Client: The target is the quinol monooxygenase YgiN from Lachnospiraceae.

Target sequence: MLKVVAKLTVKKDKIEEFKKTAEELIKKSNAEEQNIFYTLNQSVEDEQKFAFIECWKDSDALKAHEASEHFTKIFPMLGELAEISAPVELYNEVEY

Starting minibinder sequence: GSERMAKLLKEFFLNAVAEDEEGAREAIRKVFDEFDKSNSEEVAKIADGTAFMLSYFGERLGSRKYLEAAEELKEAIKKKRAEIAAQ

This is the structural model for those sequences.
Amino acid sequence: MLKVVAKLTVKKDKIEEFKKTAEELIKKSNAEEQNIFYTLNQSVEDEQKFAFIECWKDSDALKAHEASEHFTKIFPMLGELAEISAPVELYNEVEY
Amino acid sequence: GSERMAKLLKEFFLNAVAEDEEGAREAIRKVFDEFDKSNSEEVAKIADGTAFMLSYFGERLGSRKYLEAAEELKEAIKKKRAEIAAQ
Repeated sequence: MLKVVAKLTVKKDKIEEFKKTAEELIKKSNAEEQNIFYTLNQSVEDEQKFAFIECWKDSDALKAHEASEHFTKIFPMLGELAEISAPVELYNEVEY
Repeated sequence: GSERMAKLLKEFFLNAVAEDEEGAREAIRKVFDEFDKSNSEEVAKIADGTAFMLSYFGERLGSRKYLEAAEELKEAIKKKRAEIAAQ
């Protein structure tokens, strides 16, 4: 299983708009057959710092998500509200 | 216009996901050209989204070229909005 951490900084006056705009993206991404979970998370230390924390079956599932209607339509809409300024981190789950 | 910008952004998505850097960069060149022709806030908002996606795929794929294009577009957007506000 593939884990994704995508960090964002949201403009201070756009935080509520950002959460609202992301709602459909969260719902539809969680509905993808090969998604395990798709969450938006706010830092406890900095209200402007957010991360998408995601789990996909594999890299092909992630690529299908990145080509989906909901990603290609909604994710760019966040560009007025937020910035990406850190690496998008990918992890293979260690099984125990 | 905004319709052509949205089409070019979708073209960028398809090439970036396929890891076709040349195709993605060509789409971005066309975005810059179309953006330069316009003074509408609607086009500026699509350009915001384009810069955001360049940053995303730049960080996702480790592409310095996408990150550089993102910064160039952000500066162009800032300049264009200042020009619109001065009219």

Consultant: Every structure and binding outcome here is a computational prediction, and none comes from an assay.

Client: What does E59→Y do to the binder in the first round?

Consultant: It is predicted to be neutral. E59, on the binder's third helix, lies against the target's loop residues I84, A86 and P87. Tyrosine keeps these contacts and adds a hydrogen bond to the backbone of target S85, while binder K74 gains a salt bridge to target E83. The additions bring no evident advantage, so the starting design remains the current lead.

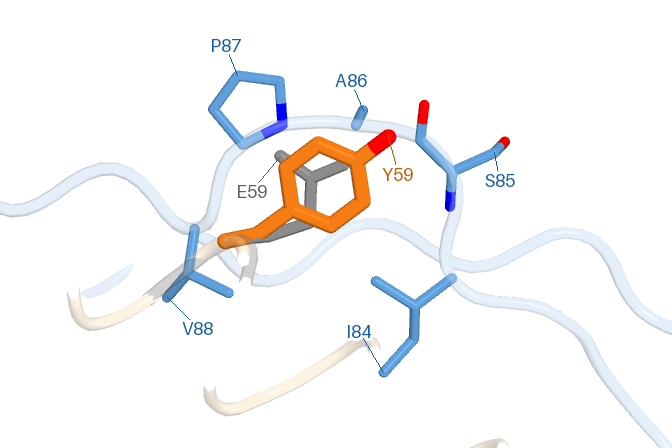
E59→Y beside target I84, S85, A86, P87 and V88, with the old side chain in gray, the new one in orange and target residues in blue. The close-ups each come from a single predicted structure, whose polar contacts are dashed; the description keeps to bonds found in a majority of the models.

Client: What about F35→L, on the second helix?

Consultant: Predicted binding is unchanged. Neither phenylalanine nor the smaller leucine makes a lasting contact with the target from here, and F35 stays.

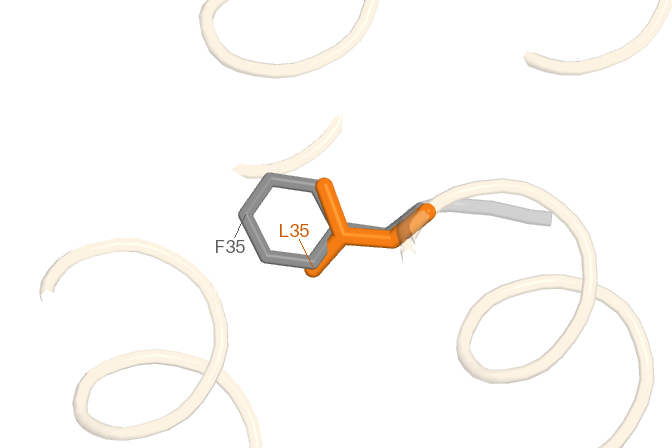
F35→L, with no target residue near enough to show.

Client: And R25→L, on the same helix?

Consultant: This is a predicted gain. Neither side chain engages the target steadily, although binder V17 now touches target A67. Leucine might help the binder's own helices settle together, but the contacts do not establish a cause. The variant with L25 becomes the current lead.

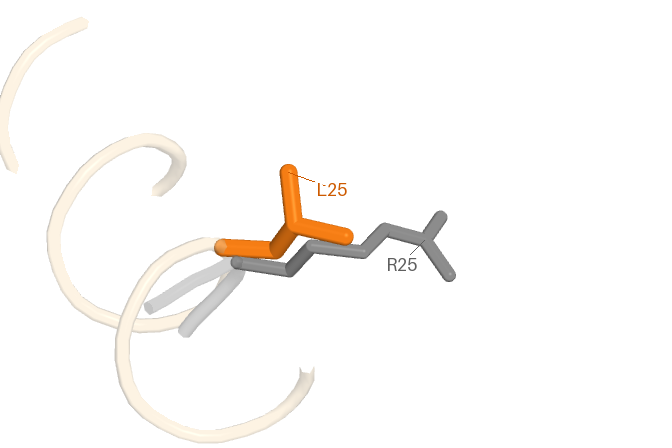
R25→L, with no target residue within drawing distance.

Client: How does Y56→D fare?

Consultant: It brings a large predicted loss. Y56, on the third helix, nestles against the target's F71, F75, I84 and V88 and hydrogen-bonds to its E66. With aspartate, the binder cannot be placed reliably, so there are no new contacts to read. A short, negative side chain probably suits neither the hydrophobic patch nor the acidic E66. Y56 is retained.

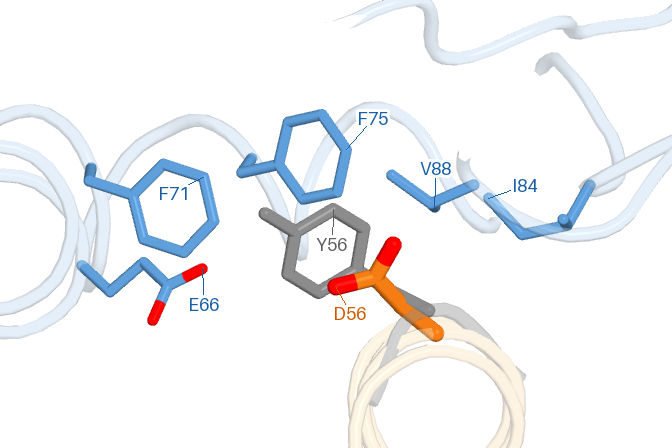
Y56→D with target E66, F71, F75, I84 and V88.

Client: What happens with D48→P, earlier in that helix?

Consultant: The predicted effect is neutral. Proline rests against target E80, as aspartate does. Binder R81 gains a salt bridge to E80, and binder E59 gains contact with target I84 and a backbone hydrogen bond to target V88. Meanwhile, binder L9 and K45 lose target P76 and E80, respectively. These shifts may cancel, and the mutation is not carried forward.

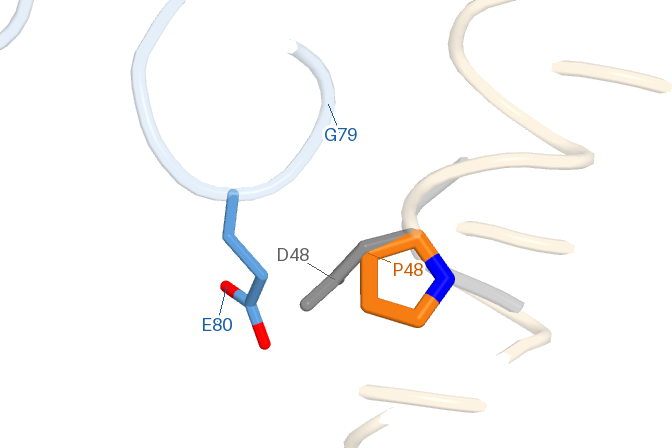
D48→P next to target G79 and E80.

Client: Does E19→F change anything?

Consultant: Predicted binding stays about the same. E19, in a binder loop, forms a salt bridge with target K63. Phenylalanine leans on that lysine instead, and binder V17 loses touch with it. Binder E59 again picks up target I84 and V88. Nonpolar contact may substitute for the charge pair, but the current lead keeps E19.

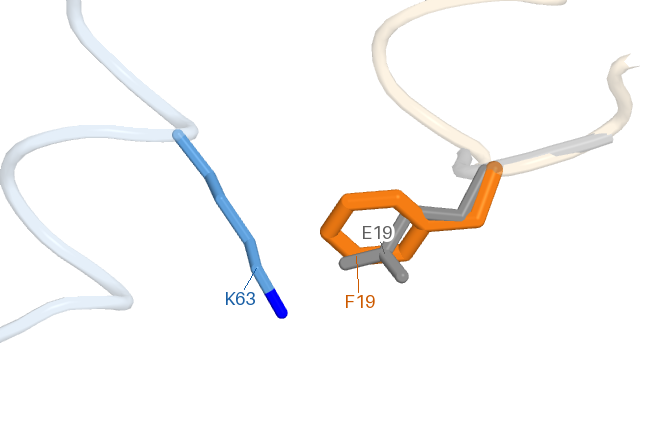
E19→F alongside target K63.

Client: How about M53→W, on the third helix?

Consultant: It is predicted to be strongly deleterious. Methionine fits against the target's F71, F75 and P76. Tryptophan retains these and reaches target T72, while binder F13 loses target P76. The rigid double ring probably crowds a space that flexible methionine fits comfortably. M53 stays.

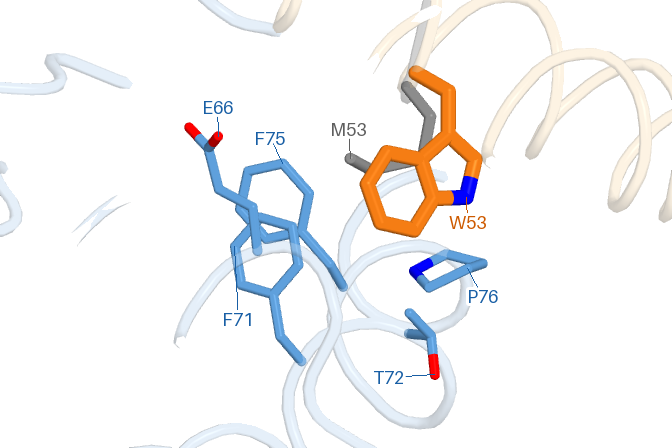
M53→W among target E66, F71, T72, F75 and P76.

Client: What comes of G49→T, one turn away?

Consultant: Predicted binding is reduced. Glycine only grazes target P76 and G79, whereas threonine presses on P76. Binder L9 loses that proline, and binder K45 and D48 lose target E80, although binder S55 and R60 gain packing against target I84 and E66, respectively. A side chain here may obstruct the helix's close approach, and G49 is kept.

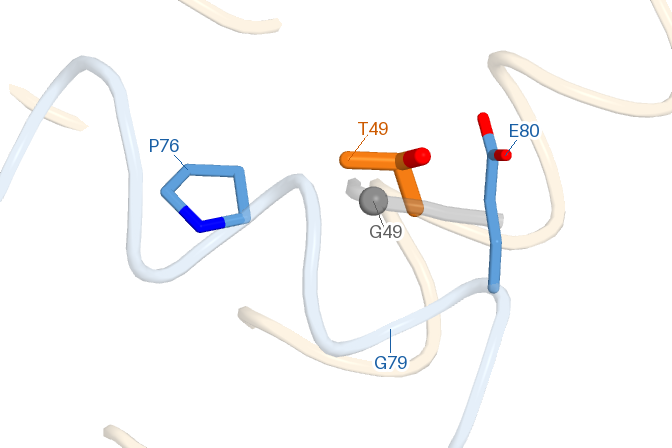
G49→T facing target P76, G79 and E80.

Client: And the round with K45→R?

Consultant: There is no appreciable predicted change. Lysine and arginine both offer a long, positive side chain from the third helix, and both lie against target E80. The current lead stands.

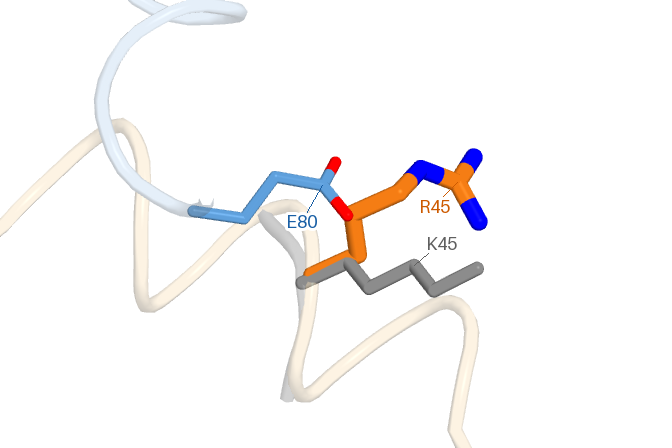
K45→R near target E80.

Client: What does Y56→F do?

Consultant: It gives a predicted loss, though a smaller one than aspartate. The ring still meets the target's F71, F75, I84 and V88, and binder E59 gains contact with I84, but both the hydrogen bond and the packing with target E66 disappear. Since phenylalanine lacks only the hydroxyl, that group appears to matter in its own right. Tyrosine stays.

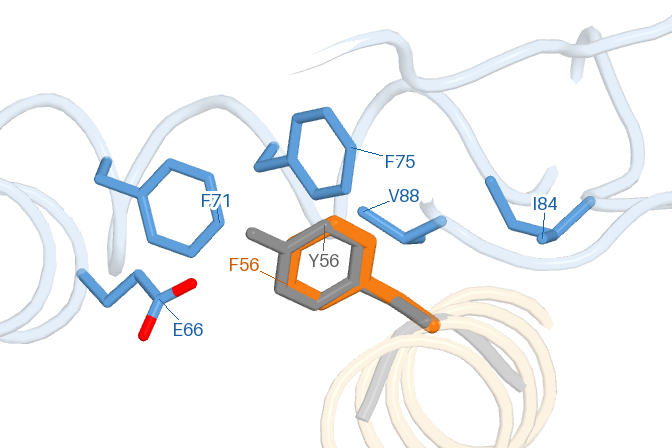
Y56→F amid target E66, F71, F75, I84 and V88.

Client: Back in the binder's loop, how does E19→D compare?

Consultant: It is predicted to be neutral. The shorter acid still forms the salt bridge to target K63. Together with the phenylalanine result, this suggests a permissive position. E19 remains.

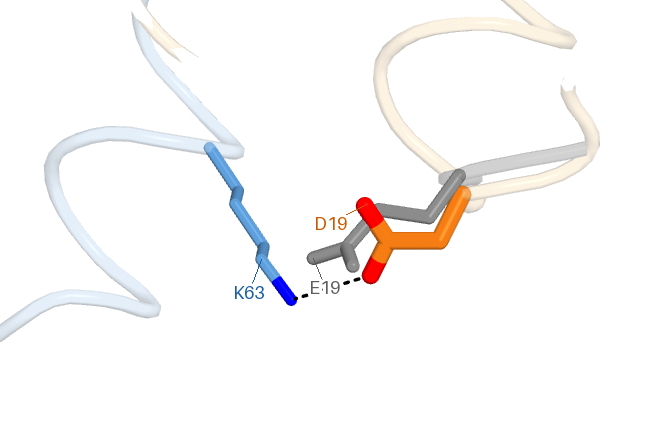
E19→D beside target K63.

Client: What is the outcome for D48→T?

Consultant: Predicted binding is improved. Threonine keeps the contact with target E80 and adds target G79. Binder K45 leaves E80 as the similarly charged binder E41 approaches that glutamate. Binder E59 gains target I84 and the backbone bond to V88, but it also does so in neutral rounds. Removing an acid beside E80 may help, yet proline does that without benefit, so threonine's shape or hydroxyl probably counts too. T48 joins L25 in the current lead.

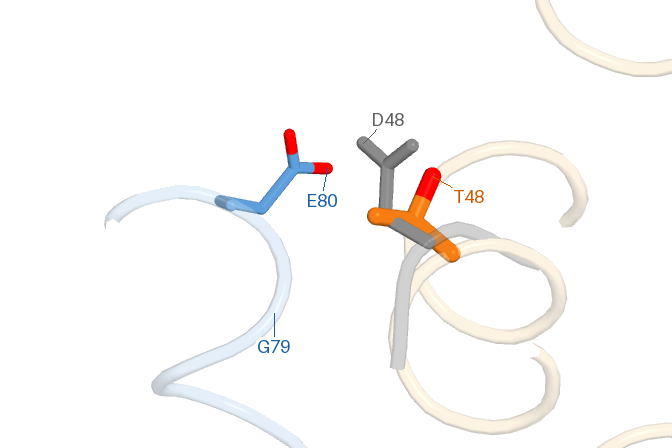
D48→T with target G79 and E80.

Client: On that background, what about G49→L?

Consultant: The mutation is predicted to be deleterious. Where glycine just brushes target P76, leucine contacts the target's P76, M77 and E80, and binder F52 also reaches P76. However, binder L9 loses P76 and binder T48 loses target G79. As with threonine, added bulk seems to disturb the neighbors' fit, so G49 stays.

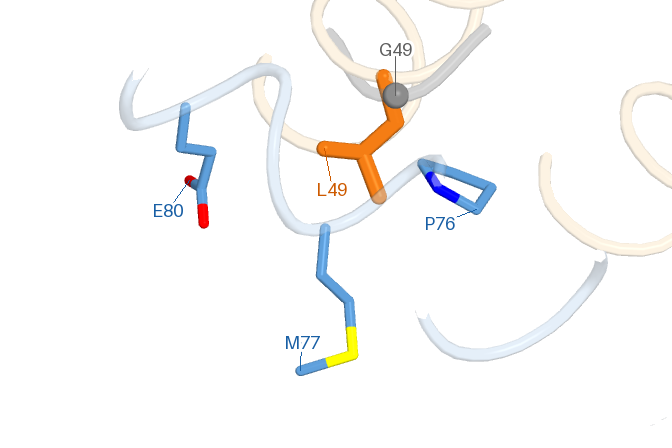
G49→L opposite target P76, M77 and E80.

Client: How does E59→Y behave in the current lead?

Consultant: Once more, predicted binding is unchanged. Tyrosine keeps the target's I84, A86 and P87 and hydrogen-bonds to the backbone of its S85, while the backbone bond to target V88 is lost. This looks like an even exchange, and it is not adopted.

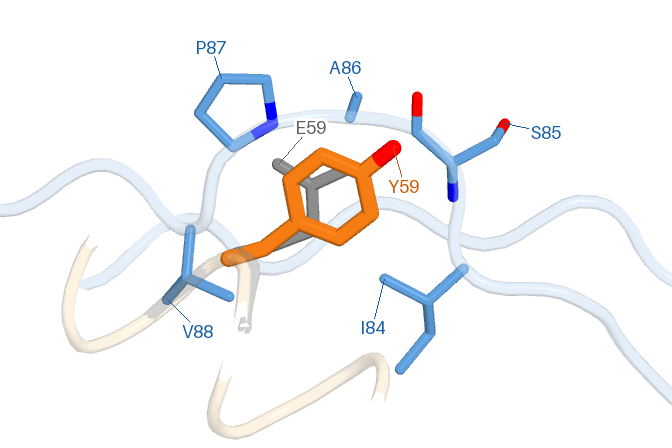
E59→Y along target I84, S85, A86, P87 and V88.

Client: What follows from F13→I, on the first helix?

Consultant: It is predicted to be beneficial. Phenylalanine touches the target's F71, T72 and P76, and isoleucine only T72. However, binder L14 now reaches target A67, and binder T48 hydrogen-bonds to target E80. The like-charge encounter between binder E41 and E80 disappears, as does a salt bridge from binder K74 to target E83. The smaller side chain may let the whole binder seat better. I13 enters the current lead alongside L25 and T48.

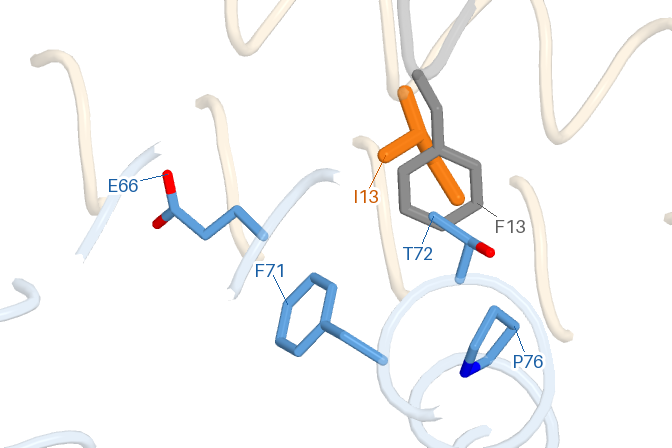
F13→I with target E66, F71, T72 and P76.

Client: And M53→V?

Consultant: Neither a gain nor a loss is predicted. Valine holds target F75 and P76 but gives up target F71, which binder F57 now touches, perhaps in compensation. Binder E41 also returns near target E80. This site seems to tolerate a smaller hydrophobic residue much better than a bulky one. The current lead keeps methionine.

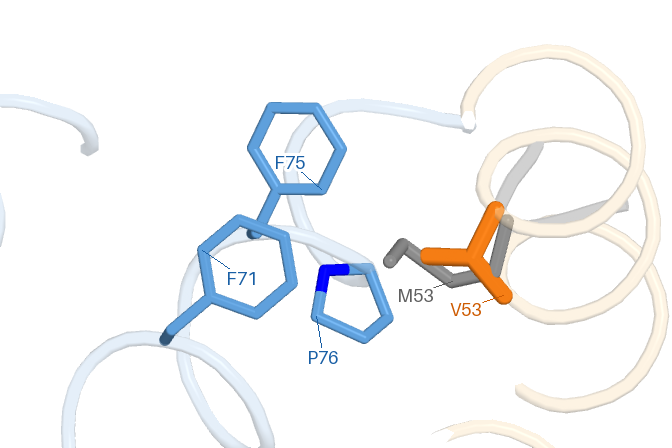
M53→V against target F71, F75 and P76.

Client: How does V17→Y, on the first helix, turn out?

Consultant: Predicted binding is sharply reduced. Valine sits against target K63 and E66, whereas tyrosine meets K63 and A67. Binder L14 loses its own contact with A67, and binder T48 loses its hydrogen bond to target E80. The ring is plausibly too large for this spot and shifts the binder. V17 is retained.

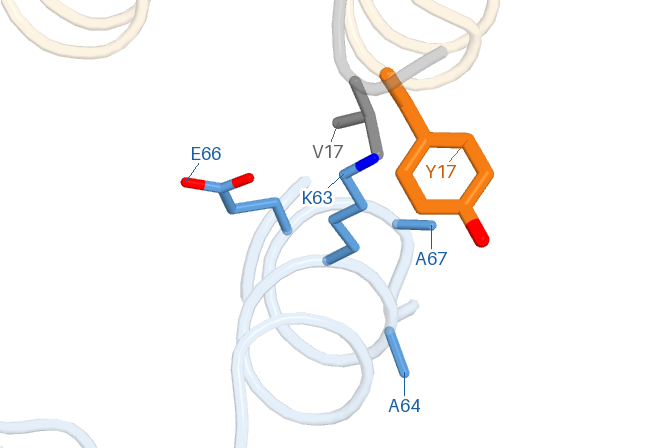
V17→Y near target K63, A64, E66 and A67.

Client: What about E59→D?

Consultant: The prediction is neutral. Of the target's I84, A86 and P87, the shorter acid keeps only P87. Binder R60 gains target L90, and binder E41 nears target E80, while binder T48, F52 and Y56 lose target G79, A82 and I84, respectively. Those contacts appear dispensable here, and the current lead is unaltered.

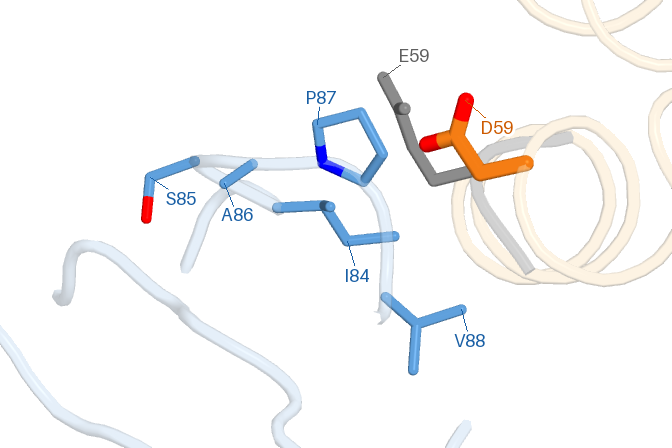
E59→D beside target I84, S85, A86, P87 and V88.

Client: Which design is best overall?

Consultant: It is the one carrying F13→I + R25→L + D48→T. Its predicted binding is greatly improved over the start, and its interface is modelled with confidence.

Final sequence: GSERMAKLLKEFILNAVAEDEEGALEAIRKVFDEFDKSNSEEVAKIATGTAFMLSYFGERLGSRKYLEAAEELKEAIKKKRAEIAAQ

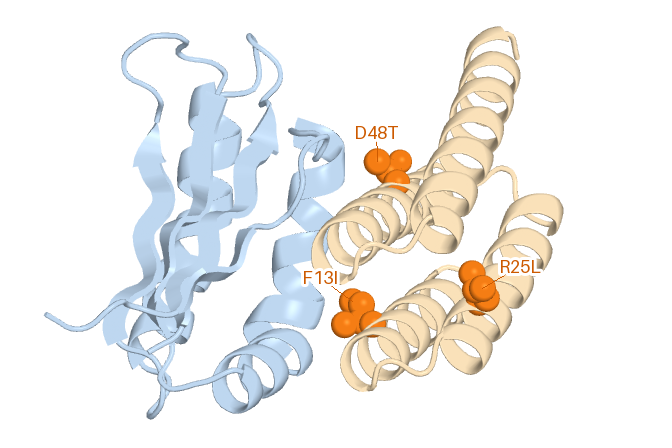
The whole final complex, with the target in pale blue, the binder in pale orange and the side chains that differ from the start as orange spheres.

Client: So what does this target want from a binder?

Consultant: The predictions favor a hydrophobic face on the binder's third helix, set against the target's F71, F75, P76 and I84. Binder position 56 does best with tyrosine, which supplies both a ring and a hydrogen bond to target E66. Position 53 suits methionine or valine, and position 49 favors glycine. Binder F52 spreads across the target from F75 to I84 and reaches L8, while binder R60 forms a salt bridge with E66, though no mutation tests either residue.

Around that core, the predictions favor compact binder side chains: isoleucine at 13, valine at 17 and threonine at 48, next to the target's acidic E80. Leucine is preferred at 25, apparently through an indirect effect, while positions 19, 35, 45 and 59 tolerate the substitutions tried. They argue against losing the tyrosine at 56, especially to an acid, against adding bulk at 49, and against large aromatic rings at 17 or 53, even when these touch more of the target.